Minibinder variants against the putative phosphoesterase BPUM_1117

A tryptophan, the only one in the putative phosphoesterase BPUM_1117 from Bacillus pumilus, marked the site studied here. It lay on a strand, in a binding surface made largely of loops.

Target sequence: MKYGVVLFPSKKLQDIANSYRKRYDPNYALIPPHLTLRTPFELTDLEAAEVVSTLREYAKNASPITLRIKKFSSFAPVNNVIYMKVEPNEEIMALNERLYADPLEGTPEYAFVPHVTVAQKLSDDEHSDVLGTLKLRKIDHEETVDRFHLLYQLENGSWTVYETFILGEEG

Starting minibinder, 65 residues: NLTPAERVREAYLERKIRKLIAKLAASGSKGGSEKLERIQELLRQLPDSKRLRKLAQQLVPHNSI

Computed backbone of the complex, before any changes:
């Protein structure tokens, strides 16, 4: 079964992201706006239970995560993907690092650049148009996220929550 | 497509990008933003190279969650 680890930003940030994602993100209907903490991987049922136990223990002793967003950015020309850039901090980088350690193991496939995608799979013309619009949009936002999620993928390609982990004292 | 001079430049840029990819693999996720920015800069030196763009696409999610 295919799993992934994400956090979900506030409704405010989700509404901002969805105002572009509806037209410009093919995954709009498959997953809500999110920050990916670890890209997809496969687990057996036994491995999933061990991962849940490990992440629950980690979460008890971790602090909530601050999302600080001051701009939209792009992965162009590598990929025509536009996103809200989340500033790195100790908590988010530590969680990413923890998600690739025992027992989860694995090698990061990609550079970890914390972000919330607002548009992807854009043609060069679409990318220019959307990015040009977003350069005019000011954003200066900070919020605290108190949880992250292990998701699994359904046969229809949509993602659903397998387990939620509360950061810090059990809420 | 690319001129002969541009193909020489492409080969040079490819070697530099592959070194940055190898450094990312060796260091895990650390310094990823800086190395990605460097690769973006190198790609802008030869924007018509489909080969360089395809090589670099391995560094960022395209269709993941």
């Amino acid at each position: 079964m295919k799993y992934g680890v994400v956090l979900f930003p506030s409704k405010k940030l989700q509404d901002i992201a969805n105002s572009y994602r509806k037209r410009y993100d093919p995954n709009y209907a498959l997953i809500p706006p999110h920050l990916t903490l670890r890209t997809p991987f496969e687990l057996t049922d036994l491995e999933a239970a061990e991962v849940v136990s490990t992440l629950r223990e980690y979460a008890k002793n971790a602090s909530p995560i601050t999302l600080r967003i001051k701009k939209f950015s792009s992965f162009a020309p590598v990929n025509n993907v536009i996103y809200m850039k989340v500033e790195p901090n100790e908590e988010i980088m530590a969680l990413n690092e923890r998600l690739y350690a025992d027992p989860l193991e694995g090698t990061p496939e990609y550079a970890f650049v914390p972000h919330v995608t607002v548009a992807q799979k854009l043609s060069d013309d679409e990318h220019s148009d959307v990015l040009g619009t977003l350069k005019l949009r000011k954003i200066d936002h900070e919020e605290t996220v108190d949880r992250f999620h292990l998701l699994y993928q359904l046969e229809n390609g949509s993602w659903t929550v397998y387990e939620t982990f509360i950061l810090g004292e059990e809420g | 497509n690319l001129t002969p001079a541009e193909r020489v430049r492409e080969a040079y840029l490819e070697r530099k990008i592959r070194k940055l990819i190898a450094k990312l693999a060796a260091s895990g996720s650390k310094g990823g933003s800086e190395k990605l920015e460097r690769i973006q800069e190198l790609l802008r030196q030869l924007p018509d190279s489909k080969r360089l763009r395809k090589l670099a696409q391995q560094l960022v999610p395209h269709n993941s969650i």

Every structure and binding outcome below was computed, and nothing was measured.

In the starting model, binder helices 2 and 3 lay against the target loop from Phe75 to Asn79, helix 1 touched target Ala111, and the C-terminal tail reached the target's tryptophan, Trp159. Each round mutated the parent, meaning the best design up to that point.

Round 1. By the model's reckoning, the tail variant carrying Pro61→Ser and Ile65→Gln was a weaker binder than the parent. Pro61 had rested on target Tyr110, and Ile65 had nestled among target Gly4, Val6, Ile31, Pro40 and Trp159. The variant could not be placed reliably, so its contacts were unknown. A polar amide plausibly suited that nonpolar patch poorly, but neither mutation was tested alone.

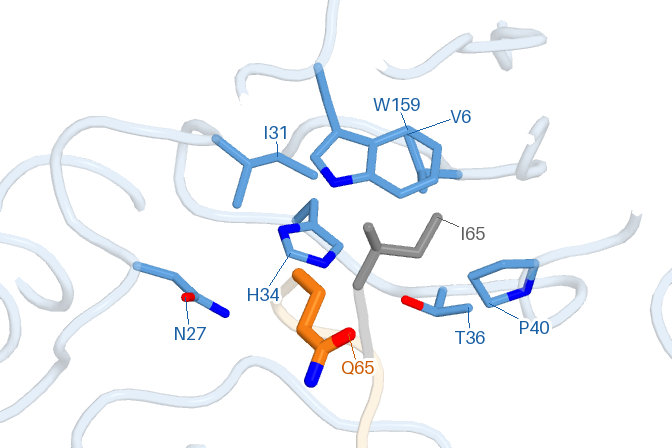
Binder Ile65→Gln, with the old side chain gray, the new one orange, and target residues including Val6, Ile31, Pro40 and Trp159 blue. Dashes in these pictures mark polar contacts in a single prediction; a bond that most other predictions lack is treated as absent in the text.

Round 2. Arg44→Tyr, in helix 2, yielded a binder predicted to grip the target about as firmly as the parent. Arginine had leaned on target Pro77, and the tyrosine ring covered both Pro77 and Ala76. Binder Gln40 meanwhile lost its packing against that proline, suggesting that contacts had merely been traded. The parent was kept.

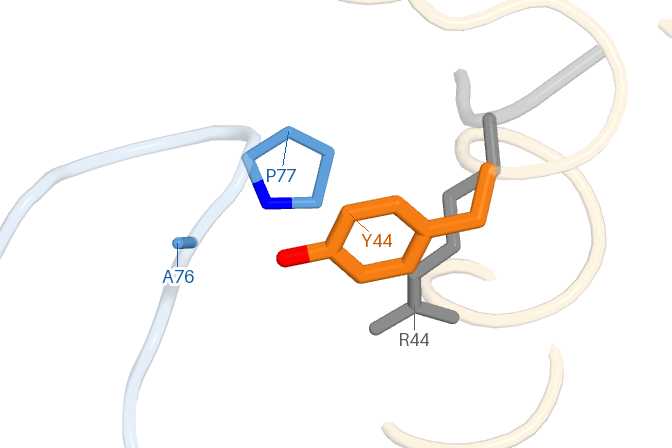
Binder Arg44→Tyr beside target Ala76 and Pro77.

Round 3. Modelled binding after Ser29→Thr, in the loop following helix 1, remained comparable. Threonine preserved the hydrogen bond to target Asn96 and, larger by a methyl group, also touched target Pro108 and Phe112. Binder Arg44 and Ile65 each lost some packing, which may have offset the gain. Serine stayed.

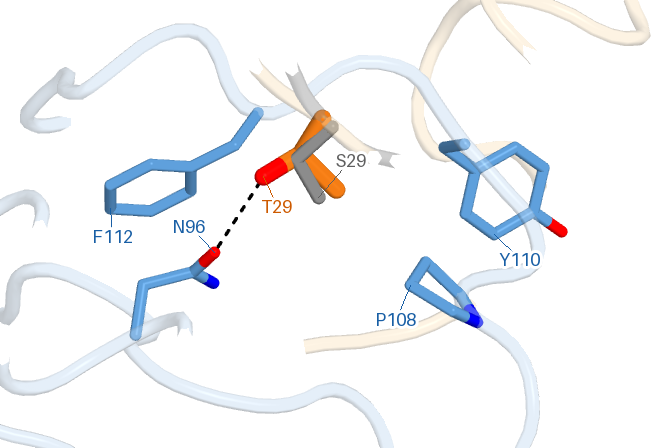
Binder Ser29→Thr with target Asn96, Pro108, Tyr110 and Phe112.

Round 4. The helix 3 mutation Ala56→Ile in the binder probably weakened predicted binding. Both side chains sat against target Val78, so the added bulk found no new partner. A branched residue may have crowded the spot, although the mixed gains and losses elsewhere gave no clear explanation. The mutation was dropped.

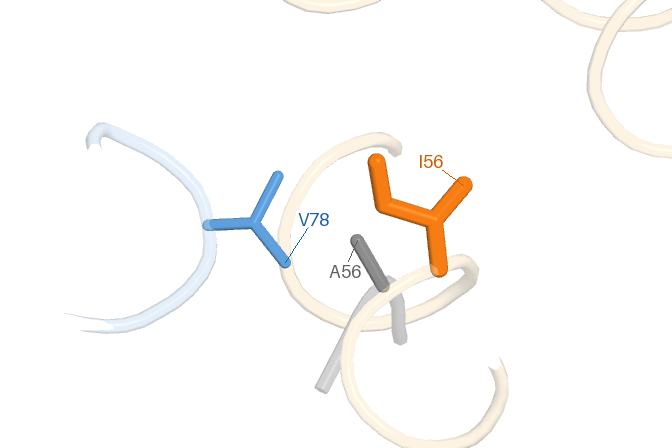
Binder Ala56→Ile next to target Val78.

Round 5. The model rated the variant with Leu24→Phe in helix 1, Arg53→Tyr in helix 3 and His62→Glu in the tail a weaker binder than the parent. Leu24 had packed against target Ala111, while Arg53 and His62 had only grazed the target loop at Pro77 to Asn79. No trustworthy arrangement of the complex emerged, leaving the cause unassigned, and all three were discarded.

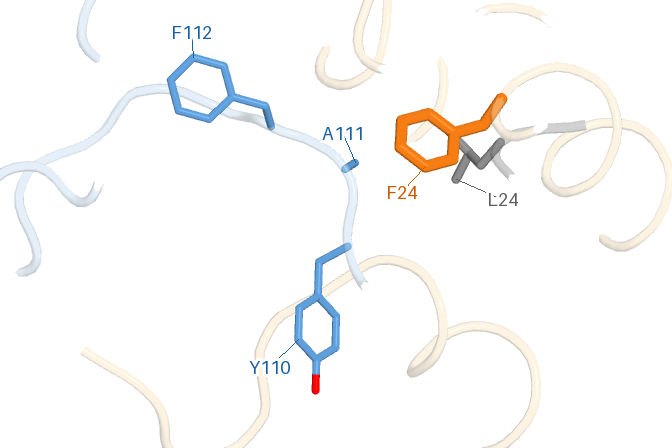
Binder Leu24→Phe with target Tyr110, Ala111 and Phe112.

Round 6. Leu59→Val at the end of helix 3, with Val60→Met and His62→Thr in the tail, yielded a binder expected to hold on about as firmly as the parent. Val59, like leucine, only skimmed the target. Met60 kept valine's contacts with target Phe75 and Val78 but lost Asn79. Thr62 hydrogen-bonded to target Tyr110 and packed against it, while binder Pro61 left that residue. The exchanges appeared to balance, and the parent stood.

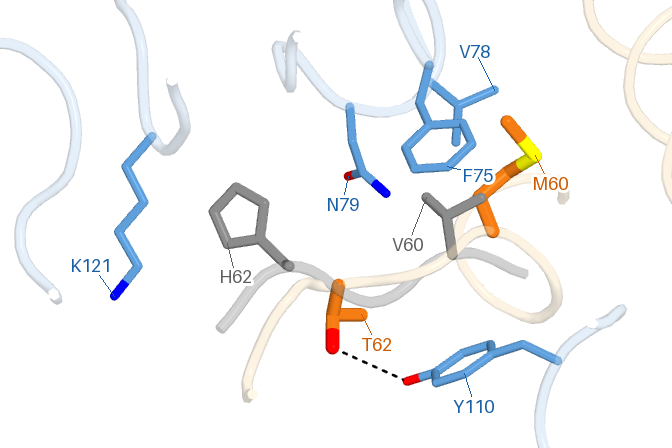
Binder Val60→Met and His62→Thr near target Phe75, Val78, Asn79 and Tyr110.

Round 7. Predicted binding after Ala25→Arg, Ser33→Glu and Leu59→Phe, in helices 1, 2 and 3 respectively, improved greatly. Ala25 had lacked a steady partner, and arginine just brushed target Glu109. Ser33 had scarcely reached the target, whereas the longer, negatively charged glutamate formed a salt bridge with target Lys85. Phe59 turned a glancing contact into packing and a backbone-to-backbone hydrogen bond with target Ala111. Either new anchor could have helped, but their shares were not separable. This variant became the parent.

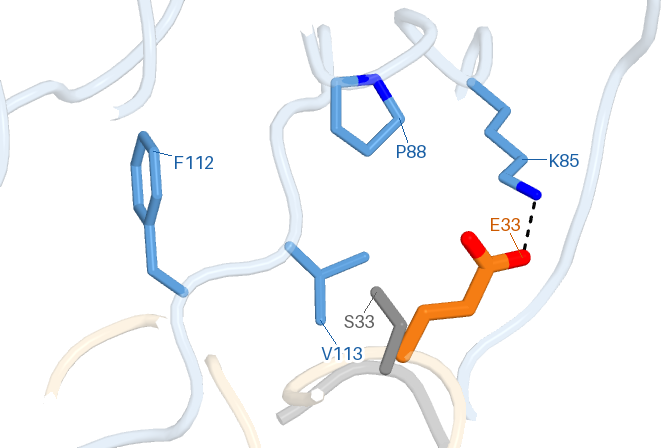
Binder Ser33→Glu with target Lys85, Pro88, Phe112 and Val113.

Round 8. The helix 2 mutation Gln40→Val weakened computed binding to the target. Glutamine had hydrogen-bonded to the backbone of target Ser74 and Ala76 and lain against Pro77. Valine, short and without polar side-chain groups, met only target Phe75. The exposed backbone of this loop seemed to favor a hydrogen-bonding partner, and Gln40 was retained.

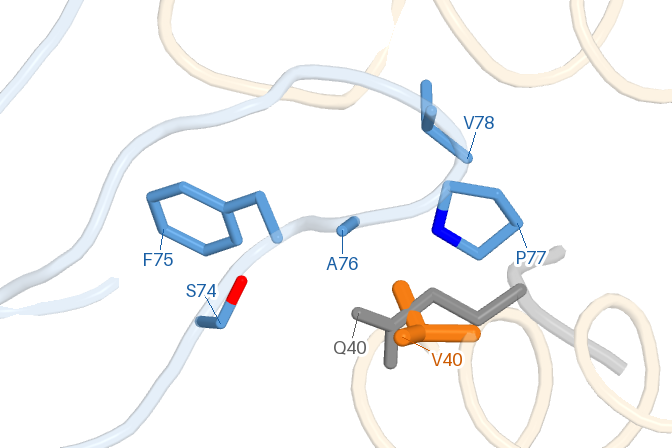
Binder Gln40→Val along target Ser74 to Val78.

Round 9. By the model's estimate, the variant combining Leu24→Val, Glu33→Met and Gln40→Phe was a far weaker binder than the parent. The shorter Val24 nearly lost touch with target Ala111. Met33 settled against target Pro88, Phe112, Val113 and Pro114 but gave up the Lys85 salt bridge. Phe40 exchanged glutamine's hydrogen bonds for contact with target Phe75. Nonpolar packing apparently failed to replace the polar anchors, though no single mutation could be blamed. None was kept.

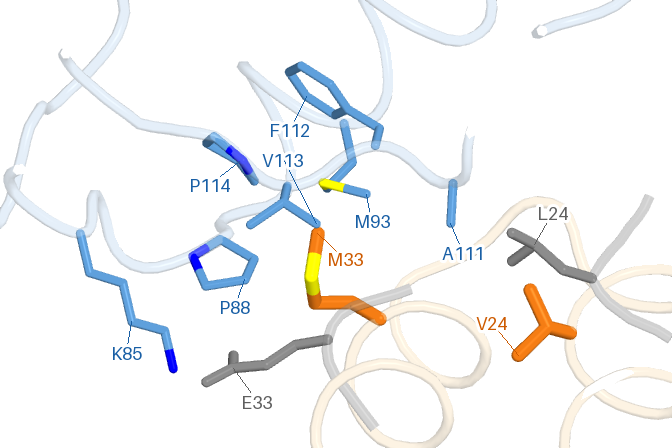
Binder Glu33→Met and Leu24→Val among target residues including Lys85, Pro88, Ala111 and Val113.

Round 10. Asn63→Met and Ile65→His, both in the tail, yielded a binder predicted to grip less firmly than the parent. Asn63 had made only faint contact, whereas methionine lay against target Pro26, Gln120 and Lys121. His65 kept target Pro40 and the backbone hydrogen bond to Thr36, and added His34, but lost Gly4, Ile31 and Trp159. As in round 1, this suggested a preference for an aliphatic terminal residue, again with a second mutation confounding the test. The parent stayed.

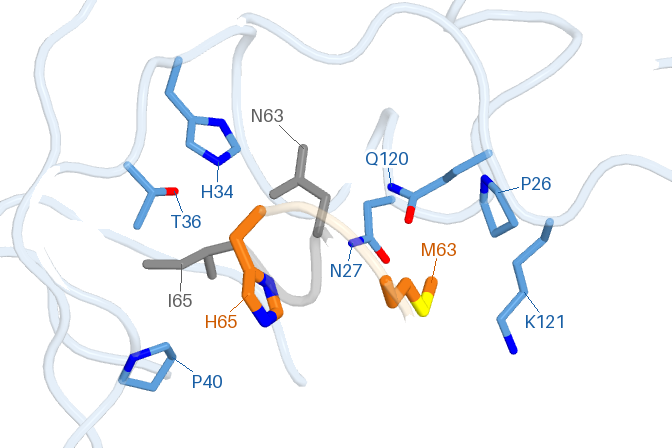
Binder Ile65→His and Asn63→Met with target Pro26, His34, Thr36, Pro40, Gln120 and Lys121.

Round 11. Modelled binding after Phe59→Ile, in helix 3, improved. Isoleucine maintained the backbone hydrogen bond with target Ala111 without the packing that phenylalanine had supplied, and binder Pro61 picked up target Thr39. The tail may have seated better, but the contacts at position 59 did not explain the gain. Ile59 was carried forward.

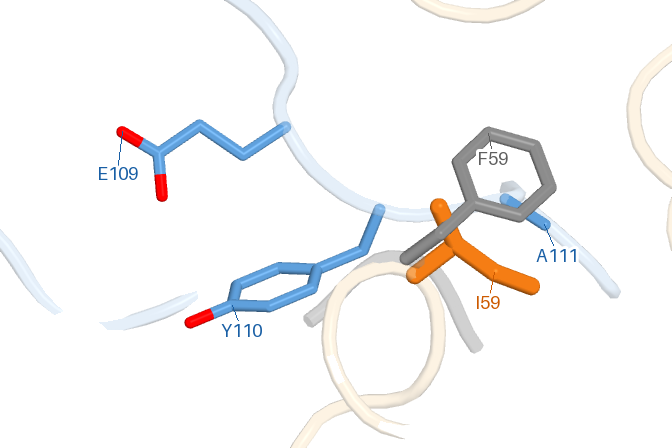
Binder Phe59→Ile beside target Glu109, Tyr110 and Ala111.

Round 12. The tail mutation Pro61→Tyr slightly strengthened predicted binding. Tyrosine retained proline's contacts with target Thr39 and Tyr110 and extended to Pro40. Binder Ser64 also gained a hydrogen bond to target Trp159, and the backbone of binder Ile65 gained one to target His34. The broad ring probably covered these loops more fully. Tyr61 joined the parent.

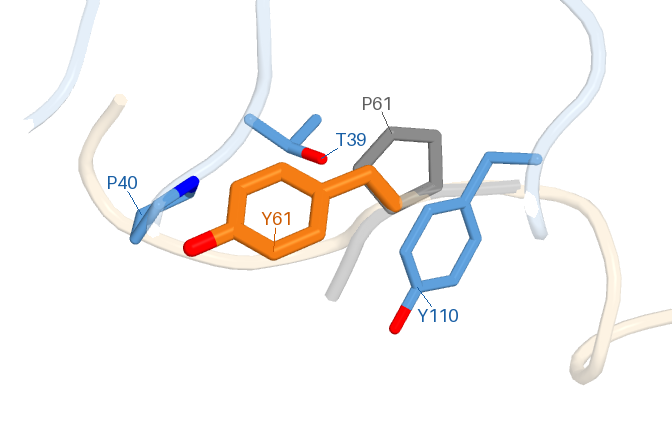
Binder Pro61→Tyr with target Thr39, Pro40 and Tyr110.

Round 13. By the model's reckoning, the Ile59→Phe variant was about as good a binder as the parent. The backbone hydrogen bond persisted and the ring added packing against target Tyr110 and Ala111, but binder Leu24 lost target Ala111 and binder Tyr61 lost target Thr39. Isoleucine's advantage in round 11 thus seemed to depend on the surrounding sequence. The parent kept Ile59.

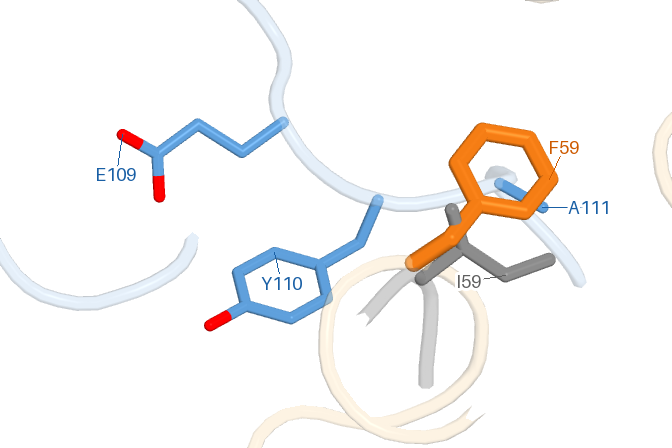
Binder Ile59→Phe near target Glu109, Tyr110 and Ala111.

Round 14. Val60→Met, at the base of the tail, yielded a binder computed to grip about as firmly as the parent. Valine had touched target Phe75 and Val78, while methionine held only Phe75. Together with round 6, this suggested that either nonpolar side chain could serve. Valine remained.

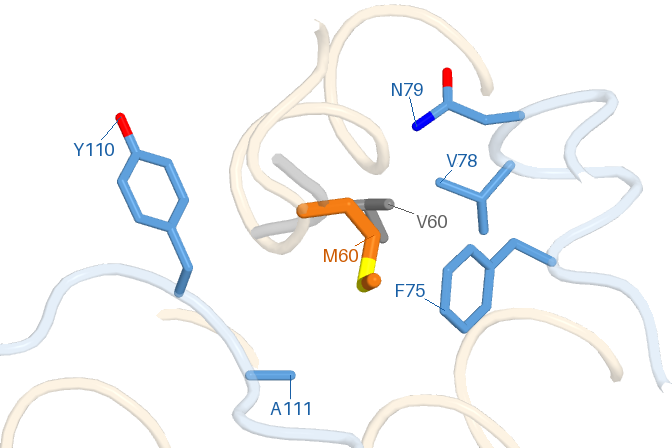
Binder Val60→Met with target residues including Phe75, Val78 and Asn79.

Round 15. Predicted binding after Leu24→Gln and Ile59→Phe improved slightly. Gln24 rested on target Ala111 as leucine had, and Phe59 added packing there while keeping the backbone hydrogen bond. Elsewhere, binder Ser29 gained a hydrogen bond to target Glu97, and binder Glu33 reached target Pro88. Since Ile59→Phe alone had been neutral in the same parent, Gln24 likely tipped the balance, though its own contact did not show how. Both mutations were kept.

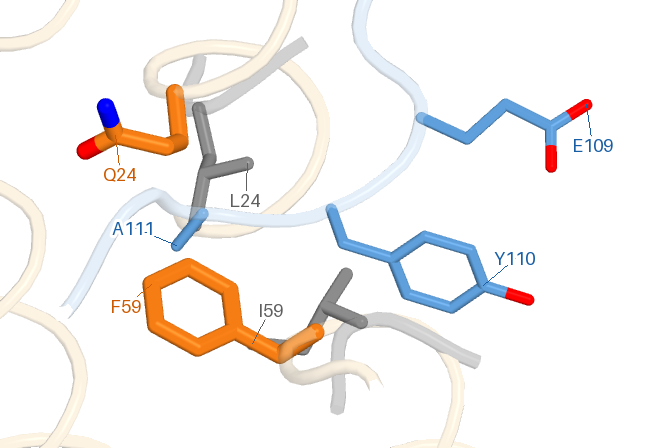
Binder Ile59→Phe and Leu24→Gln around target Glu109, Tyr110 and Ala111.

The round 15 variant ranked best overall, with a confidently modelled interface and predicted binding far better than that of the start. It carried Leu24→Gln, Ala25→Arg, Ser33→Glu, Leu59→Phe and Pro61→Tyr.

Final sequence: NLTPAERVREAYLERKIRKLIAKQRASGSKGGEEKLERIQELLRQLPDSKRLRKLAQQFVYHNSI

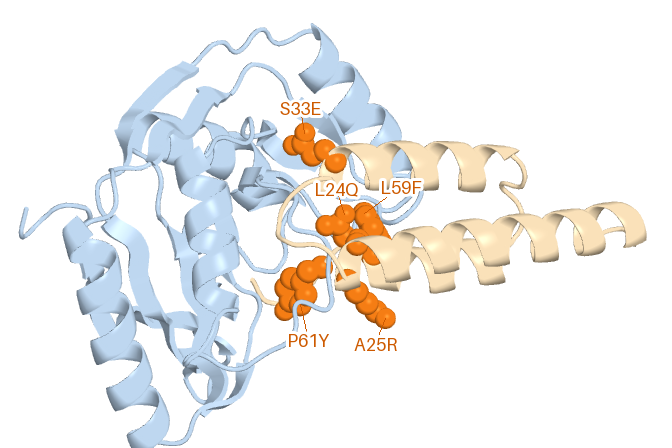
The whole final complex, with the target pale blue, the binder pale orange and the side chains that differ from the start as orange spheres.

Taken together, the predictions favored a binder with polar anchors on helix 2: an acidic residue at position 33 facing target Lys85, and glutamine at 40 bonding to the backbone of target Ser74 and Ala76. Nonpolar binder residues Leu36, Leu43, Ala56 and Val60 covered target Phe75, Pro77 and Val78, with position 56 probably best left small. Binder position 59 suited phenylalanine or isoleucine, both of which supported a backbone hydrogen bond with target Ala111.

In the tail, the models slightly preferred tyrosine at 61, across target Thr39, Pro40 and Tyr110, and favored designs that kept isoleucine at 65 against target Ile31 and Trp159. They tolerated threonine at binder position 29, tyrosine at 44 and methionine at 60, and leaned toward glutamine at 24 alongside Phe59. They disfavored variants that traded the polar anchors for hydrophobic side chains or put a polar residue in place of the terminal isoleucine.